The target is an ATP-cone domain-containing protein, and the chain modelled here may be a single domain of it. The binding site is a mostly helical surface, bordered by a loop near the amino terminus, that mixes hydrophobic, polar and charged side chains.

Target sequence: MSEGHPNRPTIDVIKRGKRPSEEFDPTKLHHSIMATCLSIRTPEGQADDIAKSVTLGVMSWCETRPEITTNDIRHRATQLLQKLHTDAAFVYQHHKTIM

The starting binder is a helical minibinder of 86 residues: SNFYDRLFSNPNVQKLIKEYKSGKKSFEDLLKEYGPLLDPENQELLEEYRKFLDAKDEDDFRTLVYYLAYLIVRSEEKKEAKAASQ

Computed backbone of the complex, before any changes:
Amino acid sequence: MSEGHPNRPTIDVIKRGKRPSEEFDPTKLHHSIMATCLSIRTPEGQADDIAKSVTLGVMSWCETRPEITTNDIRHRATQLLQKLHTDAAFVYQHHKTIM
Amino acid sequence: SNFYDRLFSNPNVQKLIKEYKSGKKSFEDLLKEYGPLLDPENQELLEEYRKFLDAKDEDDFRTLVYYLAYLIVRSEEKKEAKAASQ
Repeated sequence: MSEGHPNRPTIDVIKRGKRPSEEFDPTKLHHSIMATCLSIRTPEGQADDIAKSVTLGVMSWCETRPEITTNDIRHRATQLLQKLHTDAAFVYQHHKTIM
Repeated sequence: SNFYDRLFSNPNVQKLIKEYKSGKKSFEDLLKEYGPLLDPENQELLEEYRKFLDAKDEDDFRTLVYYLAYLIVRSEEKKEAKAASQ
């Protein structure tokens, strides 16, 4: 796989009921936010920009924190998404709760 | 991801993050240095995004730095796309 990614934060995510922890994958979060935005008819270019902004914000928030769970990531992503697209944040936050 | 790998491999992004981590520069200092790399559209996006954050808060400052990094690459990629289309 690709090497030479200096300065990319390595974020280990503690999984509920699992060992060992897994490395945070920004593409998974990106695609989740993108799908949420598209589900409410956000234009594709705007959805992509929002997904990148939220994902980078999550990475920056997590970088200095020693113990990060999937719920922590989802909570922070919701907070950032709320600032950028209120309707998308509602859908993102409540999709898992409804199901 | 391909985008995230490109972002953190970018020389301007690497320099920006290194300077941020030195702890010696405020966000305004970094903006003076790196803002000229942004096209007008991305400068406006940065100004809108800043309204939601407090650059004196450590978490928000770091978020702003990573957003600035994104906009640097976004500006570069737009310039490259224009050059390719001639």

Nothing here has been tested in an assay, and all structures and effects on binding are a model's predictions. Each design is made from the best one so far, called the template, and is compared with it.

## Design 1: positions 52 and 58

The binder receives glutamine in place of Phe52 and proline in place of Glu58. Phe52, in the fourth helix, lies against the target's Lys83 and forms a backbone hydrogen bond with it, while Glu58, in the fifth, has no lasting contact with the target. The design ranks far higher and becomes the template.

Gln52 keeps both interactions, and Pro58 also stays out of steady contact. Nearby, the binder's Arg62 gains a salt bridge to target Glu63 and no longer sits close to the like-charged target Arg65, while binder Thr63 gains a hydrogen bond to target Arg76. The fifth helix may be better seated, though neither mutation can be credited alone.

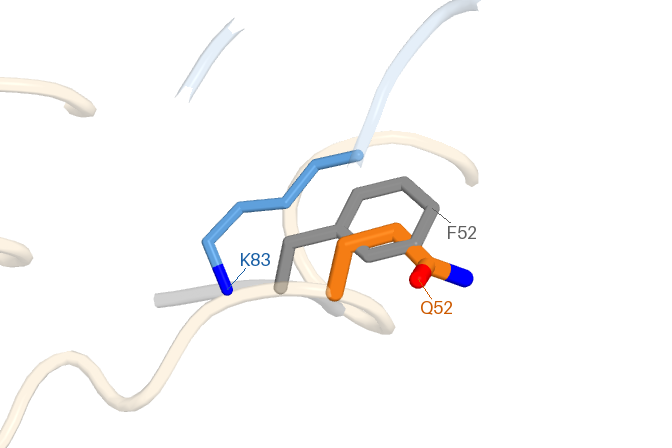
Glutamine in place of Phe52 beside target Lys83, with the old side chain gray, the new one orange and the target's residues blue. Dashes in these pictures mark polar contacts in a single prediction; the text counts only contacts that most of the models share.

## Design 2: positions 4 and 59

This design has methionine in place of Tyr4 and tyrosine in place of Asp59. From the first helix, Tyr4 touches the target's Pro26, His30, Thr55, Leu56 and Met59 and hydrogen-bonds to His30. Asp59 meets target Trp61 and pairs with target Arg65. The design ranks far worse, and the model cannot place it reliably. Losing either the ring or the salt bridge could be responsible.

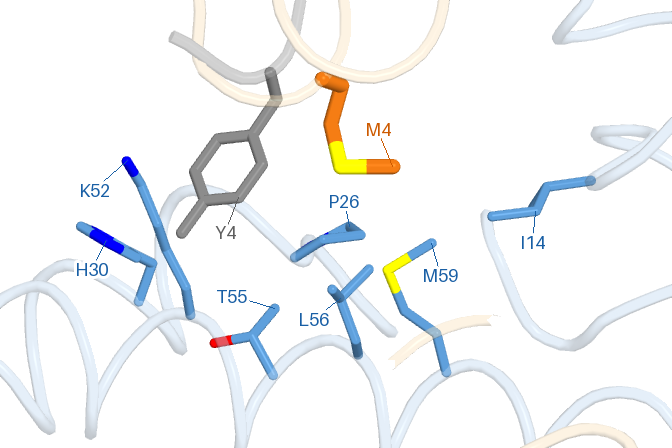
Methionine in place of Tyr4, with target Pro26, His30, Thr55 and Leu56.

## Design 3: position 3

The first helix takes methionine in place of Phe3, whose ring rests on the target's Lys52. The binder is predicted to bind far worse and has no well-defined position on the target. A flexible chain may be a poor substitute for a flat ring against the lysine's hydrocarbon stem.

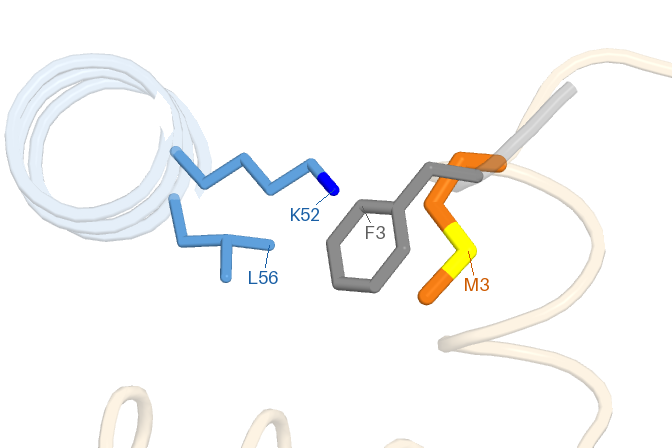
Methionine in place of Phe3, near target Lys52 and Leu56.

## Design 4: position 8

Leucine in place of Phe8 alters a first-helix residue that spans the target's loop (Asn7, Arg8, Pro9) and helix (Leu56, Met59). The design ranks lower. Leu8 only grazes target Met59, which suggests that it is too small to bridge the two surfaces.

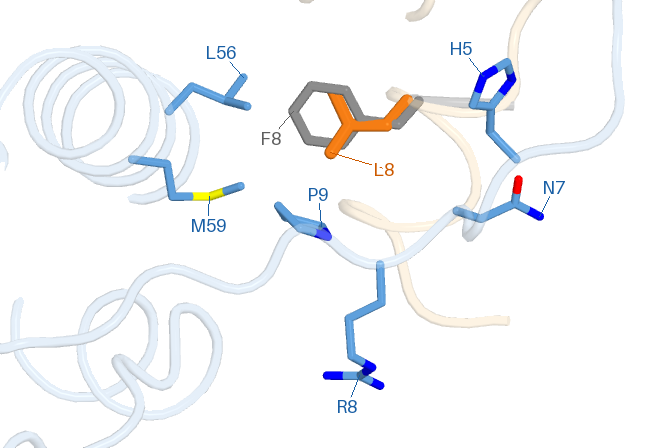
Leucine in place of Phe8, with target Asn7, Arg8, Pro9, Leu56 and Met59.

## Design 5: position 3

With leucine in place of Phe3, a branched aliphatic group replaces the ring lying on target Lys52. The mutation is predicted to impair binding severely. No reliable bound arrangement emerges, so hydrophobicity alone seems insufficient here.

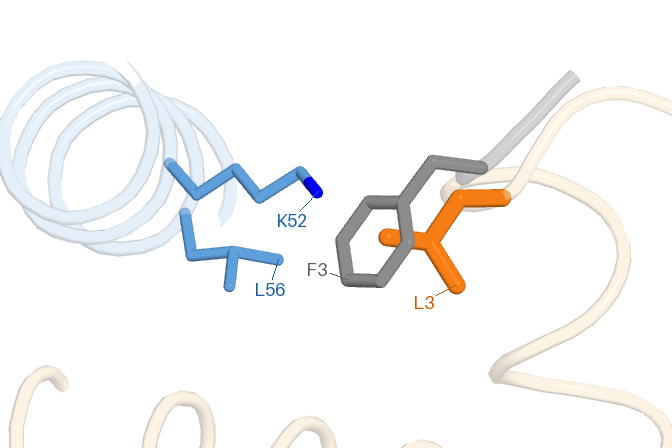
Leucine in place of Phe3, near target Lys52 and Leu56.

## Design 6: position 21

The second helix carries tyrosine in place of Lys21, which forms a salt bridge with the target's Glu63. This design ranks far lower. Tyr21 still lies against the glutamate but cannot offset its negative charge, and the lost ion pair is the likely cost.

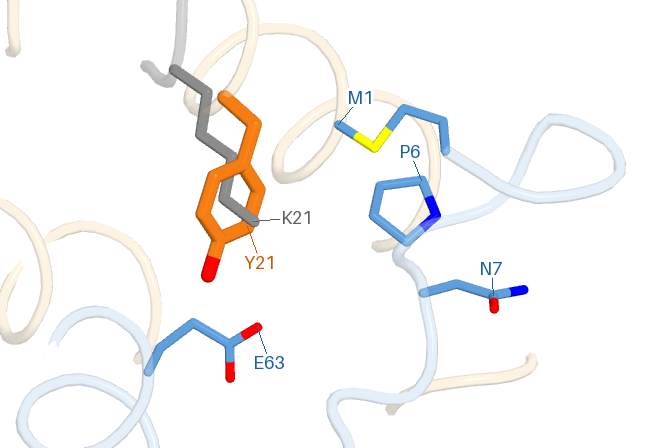
Tyrosine in place of Lys21, with target Pro6, Asn7 and Glu63.

## Design 7: positions 17 and 52

Valine in place of Ile17 is combined with aspartate in place of Gln52. The old residues touch the target's Asn7 and Lys83, respectively. The binder is predicted to bind much worse.

Val17 retains its contact, but Asp52 scarcely reaches Lys83 and loses the backbone hydrogen bond. A salt bridge between binder Asp60 and target Arg76 also disappears. These changes point toward position 52, without isolating it, and show that an acid near a lysine need not pair with it.

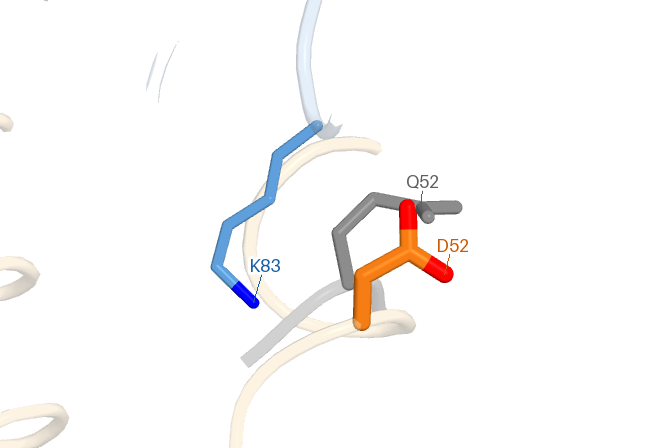
Aspartate in place of Gln52, beside target Lys83.

## Design 8: position 49

The fourth helix takes arginine in place of Tyr49, which leans on the target's Leu84. The design is predicted to bind better and is adopted as the template.

Arg49 preserves that contact while adding a salt bridge to target Asp49 and a hydrogen bond to target Ser53. The binder's Gln52 meanwhile moves from target Lys83 to Leu84, bonding to its backbone. Arginine probably suits this spot because its stem can cover the leucine while its charged tip reaches the polar residues beyond.

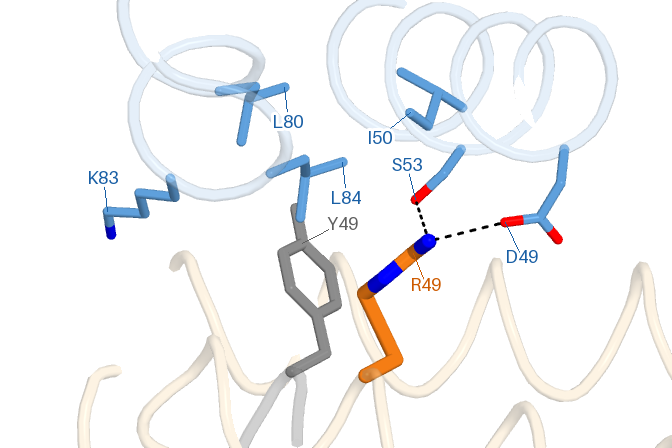
Arginine in place of Tyr49, with target Asp49, Ser53 and Leu84.

## Design 9: position 4

Phenylalanine in place of Tyr4 removes the hydroxyl from a residue that hydrogen-bonds to target His30 and also contacts target Pro26, Thr55 and Leu56. The design ranks about the same, and the template stays. Phe4 loses the hydrogen bond but keeps the packing and also touches target Met59, implying that the ring matters more than the hydroxyl.

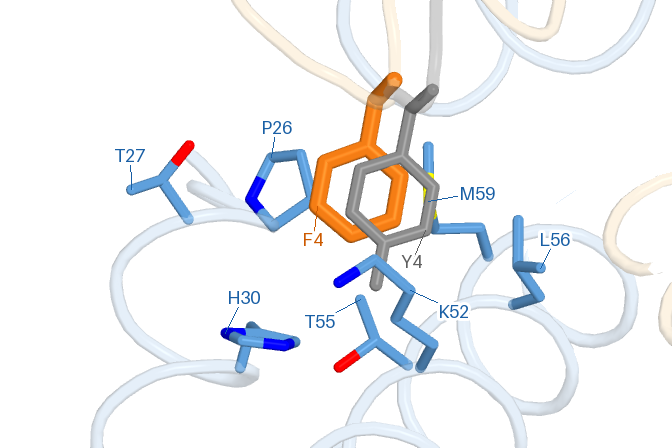
Phenylalanine in place of Tyr4, among target Pro26, His30, Thr55, Leu56 and Met59.

## Design 10: position 3

Leucine in place of Phe3, the ring against target Lys52, is now tried on the template bearing Arg49. It ranks far worse. This time Leu3 does reach the lysine, although the binder's Phe8 parts from target Leu56 and a few contacts form elsewhere. The contacts do not readily explain so large a drop.

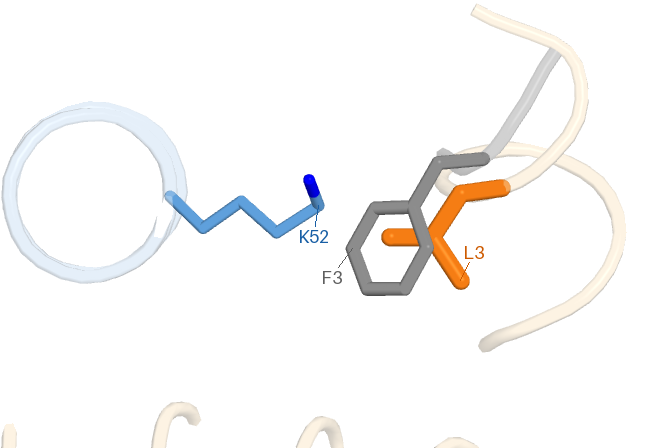
Leucine in place of Phe3, beside target Lys52.

## Design 11: positions 8 and 14

This design has tyrosine in place of Phe8 and methionine in place of Gln14. Phe8 links the target's amino-terminal loop to its Leu56 and Met59, while Gln14, in the second helix, touches target Asn7. Together the mutations are predicted to impair binding greatly.

Met14 still meets Asn7, and Tyr8 keeps every partner except Leu56. The added hydroxyl may be awkward to bury, but its effect cannot be separated from that of the methionine.

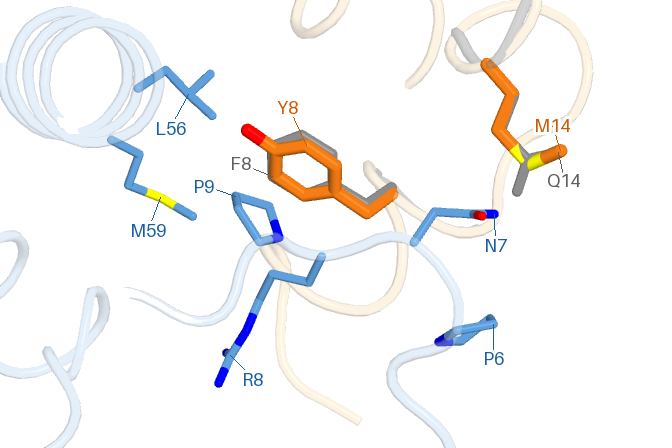
Tyrosine in place of Phe8 and methionine in place of Gln14, with target Asn7, Arg8, Pro9, Leu56 and Met59.

## Design 12: position 62

The fifth helix carries glutamine in place of Arg62, which lies against the target's Ser60 and Trp61, close to the like charge of its Arg76. The design ranks worse. Gln62 touches Ser60 and bonds to its backbone, but no longer reaches Trp61. The longer side chain's packing may outweigh any repulsion it brings.

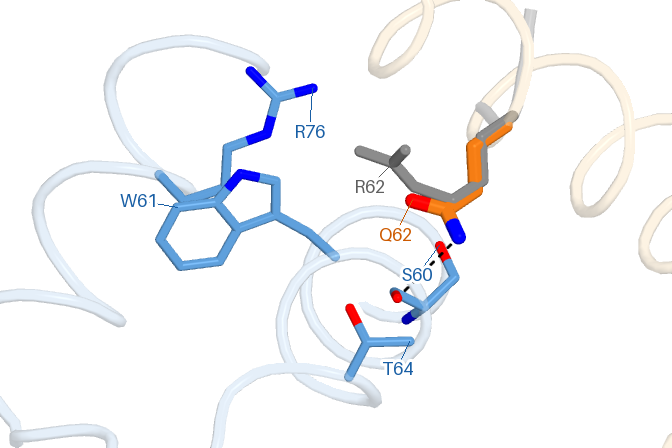
Glutamine in place of Arg62, with target Ser60, Trp61, Thr64 and Arg76.

## Design 13: position 4

Threonine in place of Tyr4 puts a short, branched side chain where the ring meets the target's Pro26, His30, Thr55 and Leu56. The binder is predicted to bind far worse, and its placement becomes uncertain. Since phenylalanine is tolerated, the likely problem is the loss of aromatic bulk.

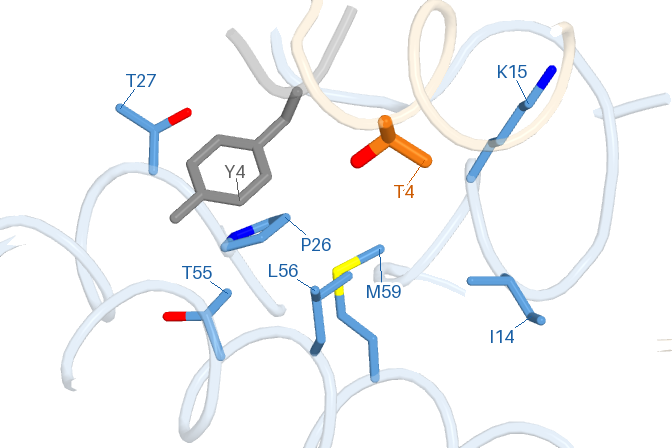
Threonine in place of Tyr4, with target Pro26, Thr55, Leu56 and Met59.

## Design 14: position 67

The fifth helix receives isoleucine in place of Tyr67, which contacts the target's Asp49 and Ser53 and hydrogen-bonds to the former. The mutation is predicted to improve binding and is carried into the template.

Ile67 touches only Ser53. Elsewhere, binder Leu45 reaches target Asp49, binder Leu53 reaches target Leu84, and binder Arg62 bonds to the backbone of target Ser60 while leaving target Trp61. The smaller side chain may let its neighbours settle against the target, repaying the lost hydrogen bond.

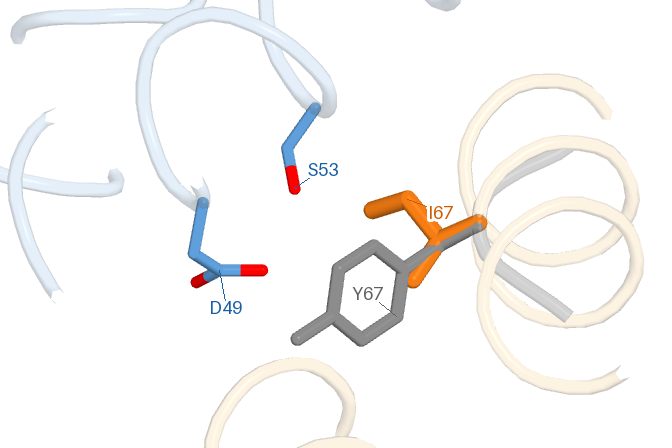
Isoleucine in place of Tyr67, beside target Asp49 and Ser53.

## Design 15: position 70

Glutamate in place of Tyr70 changes a fifth-helix residue that hydrogen-bonds to target Asp49 and lies along target Lys52 and Leu56. Predicted binding is essentially unchanged, so the template is retained. Glu70 leaves Asp49 but still touches the other two, and binder Asp60 gains a salt bridge to target Arg76. The gains and losses may roughly cancel.

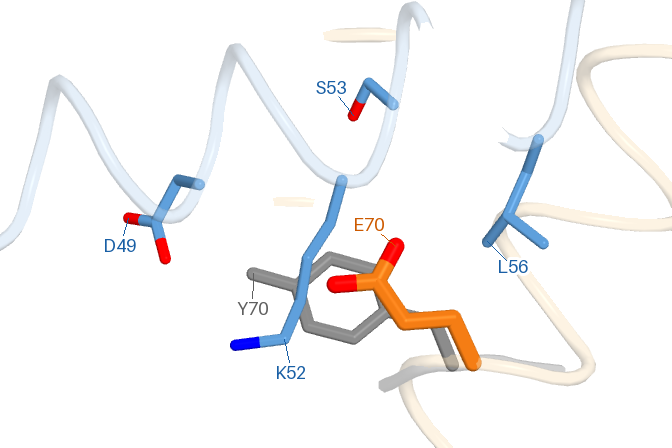
Glutamate in place of Tyr70, with target Asp49, Lys52, Ser53 and Leu56.

## Design 16: position 4

Phenylalanine in place of Tyr4 is tried on the template bearing Ile67, where the tyrosine contacts target Pro26, His30, Thr55, Leu56 and Met59. The design ranks about level with the template and is not kept. Phe4 holds all these neighbours, again suggesting that the hydrogen bond to His30 is dispensable.

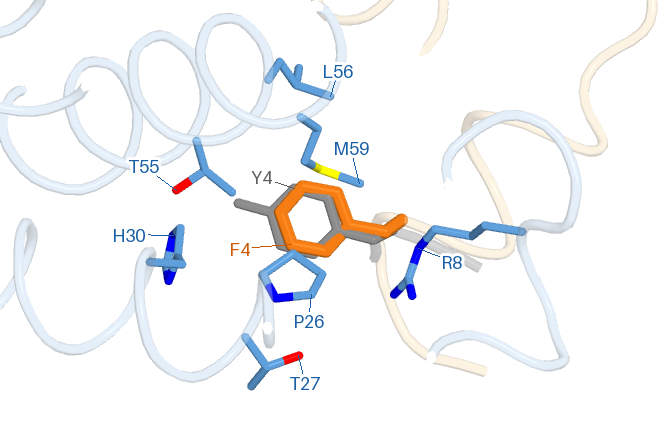
Phenylalanine in place of Tyr4, with target Pro26, His30, Thr55, Leu56 and Met59.

## Design 17: position 2

The binder's amino-terminal loop takes lysine in place of Asn2, which only brushes the target's Thr27. The ranking hardly moves, and the template stands. Lys2 finds no consistent partner, as might be expected at the fringe of an interface.

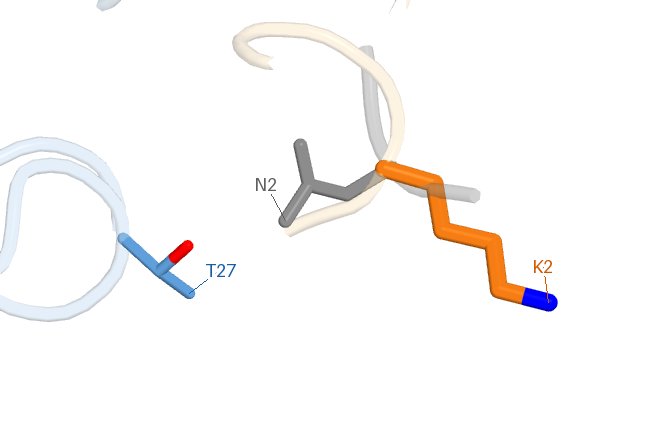
Lysine in place of Asn2, near target Thr27.

## Design 18: position 53

Tyrosine in place of Leu53 enlarges a binder loop residue that sits against the target's Lys83 and Leu84. The design ranks much lower. Tyr53 contacts target Leu80 and Lys83 instead, and the neighbouring binder Gln52 loses its hydrogen bond to the Leu84 backbone. The ring may be too bulky to preserve the local fit.

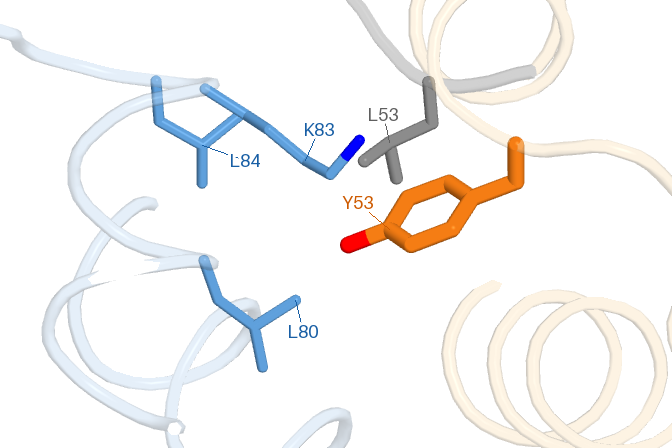
Tyrosine in place of Leu53, with target Leu80, Lys83 and Leu84.

## Design 19: positions 3 and 49

Asparagine in place of Phe3 accompanies histidine in place of Arg49. Phe3 rests on target Lys52, while Arg49 pairs with target Asp49 and touches target Leu84. The design is predicted to bind worse.

Asn3 makes no lasting contact, and His49 keeps Leu84 but exchanges the salt bridge for a hydrogen bond to target Ser53. The binder shifts, so that its Tyr4 no longer lies against target His30 and its Leu7 and Phe8 leave target Leu56. Either mutation could contribute, and the contacts do not explain why the penalty is milder than for the single mutations of Phe3.

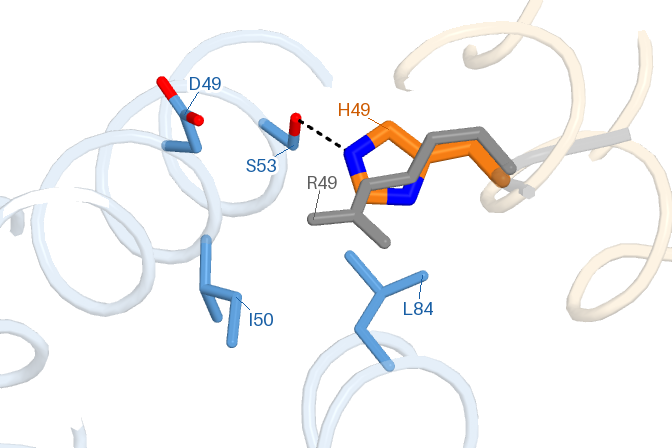
Histidine in place of Arg49, with target Asp49, Ser53 and Leu84.

## The best design and what the target favors

Design 14 is the best overall and ranks far higher than the starting binder. It carries arginine in place of Tyr49, glutamine in place of Phe52, proline in place of Glu58 and isoleucine in place of Tyr67, and its interface is predicted with confidence.

Its sequence is: SNFYDRLFSNPNVQKLIKEYKSGKKSFEDLLKEYGPLLDPENQELLEERRKQLDAKDPDDFRTLVYILAYLIVRSEEKKEAKAASQ

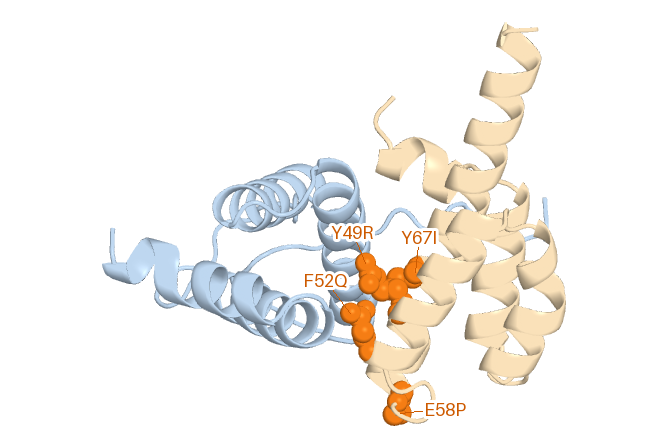
The whole final complex, with the target pale blue, the binder pale orange and the side chains that differ from the start shown as orange spheres.

The predictions favor an aromatic face on the binder's first helix. This means phenylalanine at position 3 against target Lys52, tyrosine or phenylalanine at position 4 in the patch around target His30 and Leu56, and phenylalanine at position 8 between the target's loop and helix. They also favor positive charges opposite the target's acids, with binder Lys21 facing Glu63 and binder Arg49 facing Asp49, and they prefer arginine to glutamine at binder position 62, over target Ser60.

Compact hydrophobic residues rank above tyrosine at two sites, binder Leu53 beside target Leu84 and binder Ile67 beside target Ser53. The binder's Gln52 and Pro58 are supported only as a pair, while its positions 2 and 70 each tolerate the charged residue tried. The changes to avoid, on these predictions, are removing the first helix's rings, giving up the salt bridges at positions 21 and 49, crowding position 53 and, less certainly, placing an acid at position 52.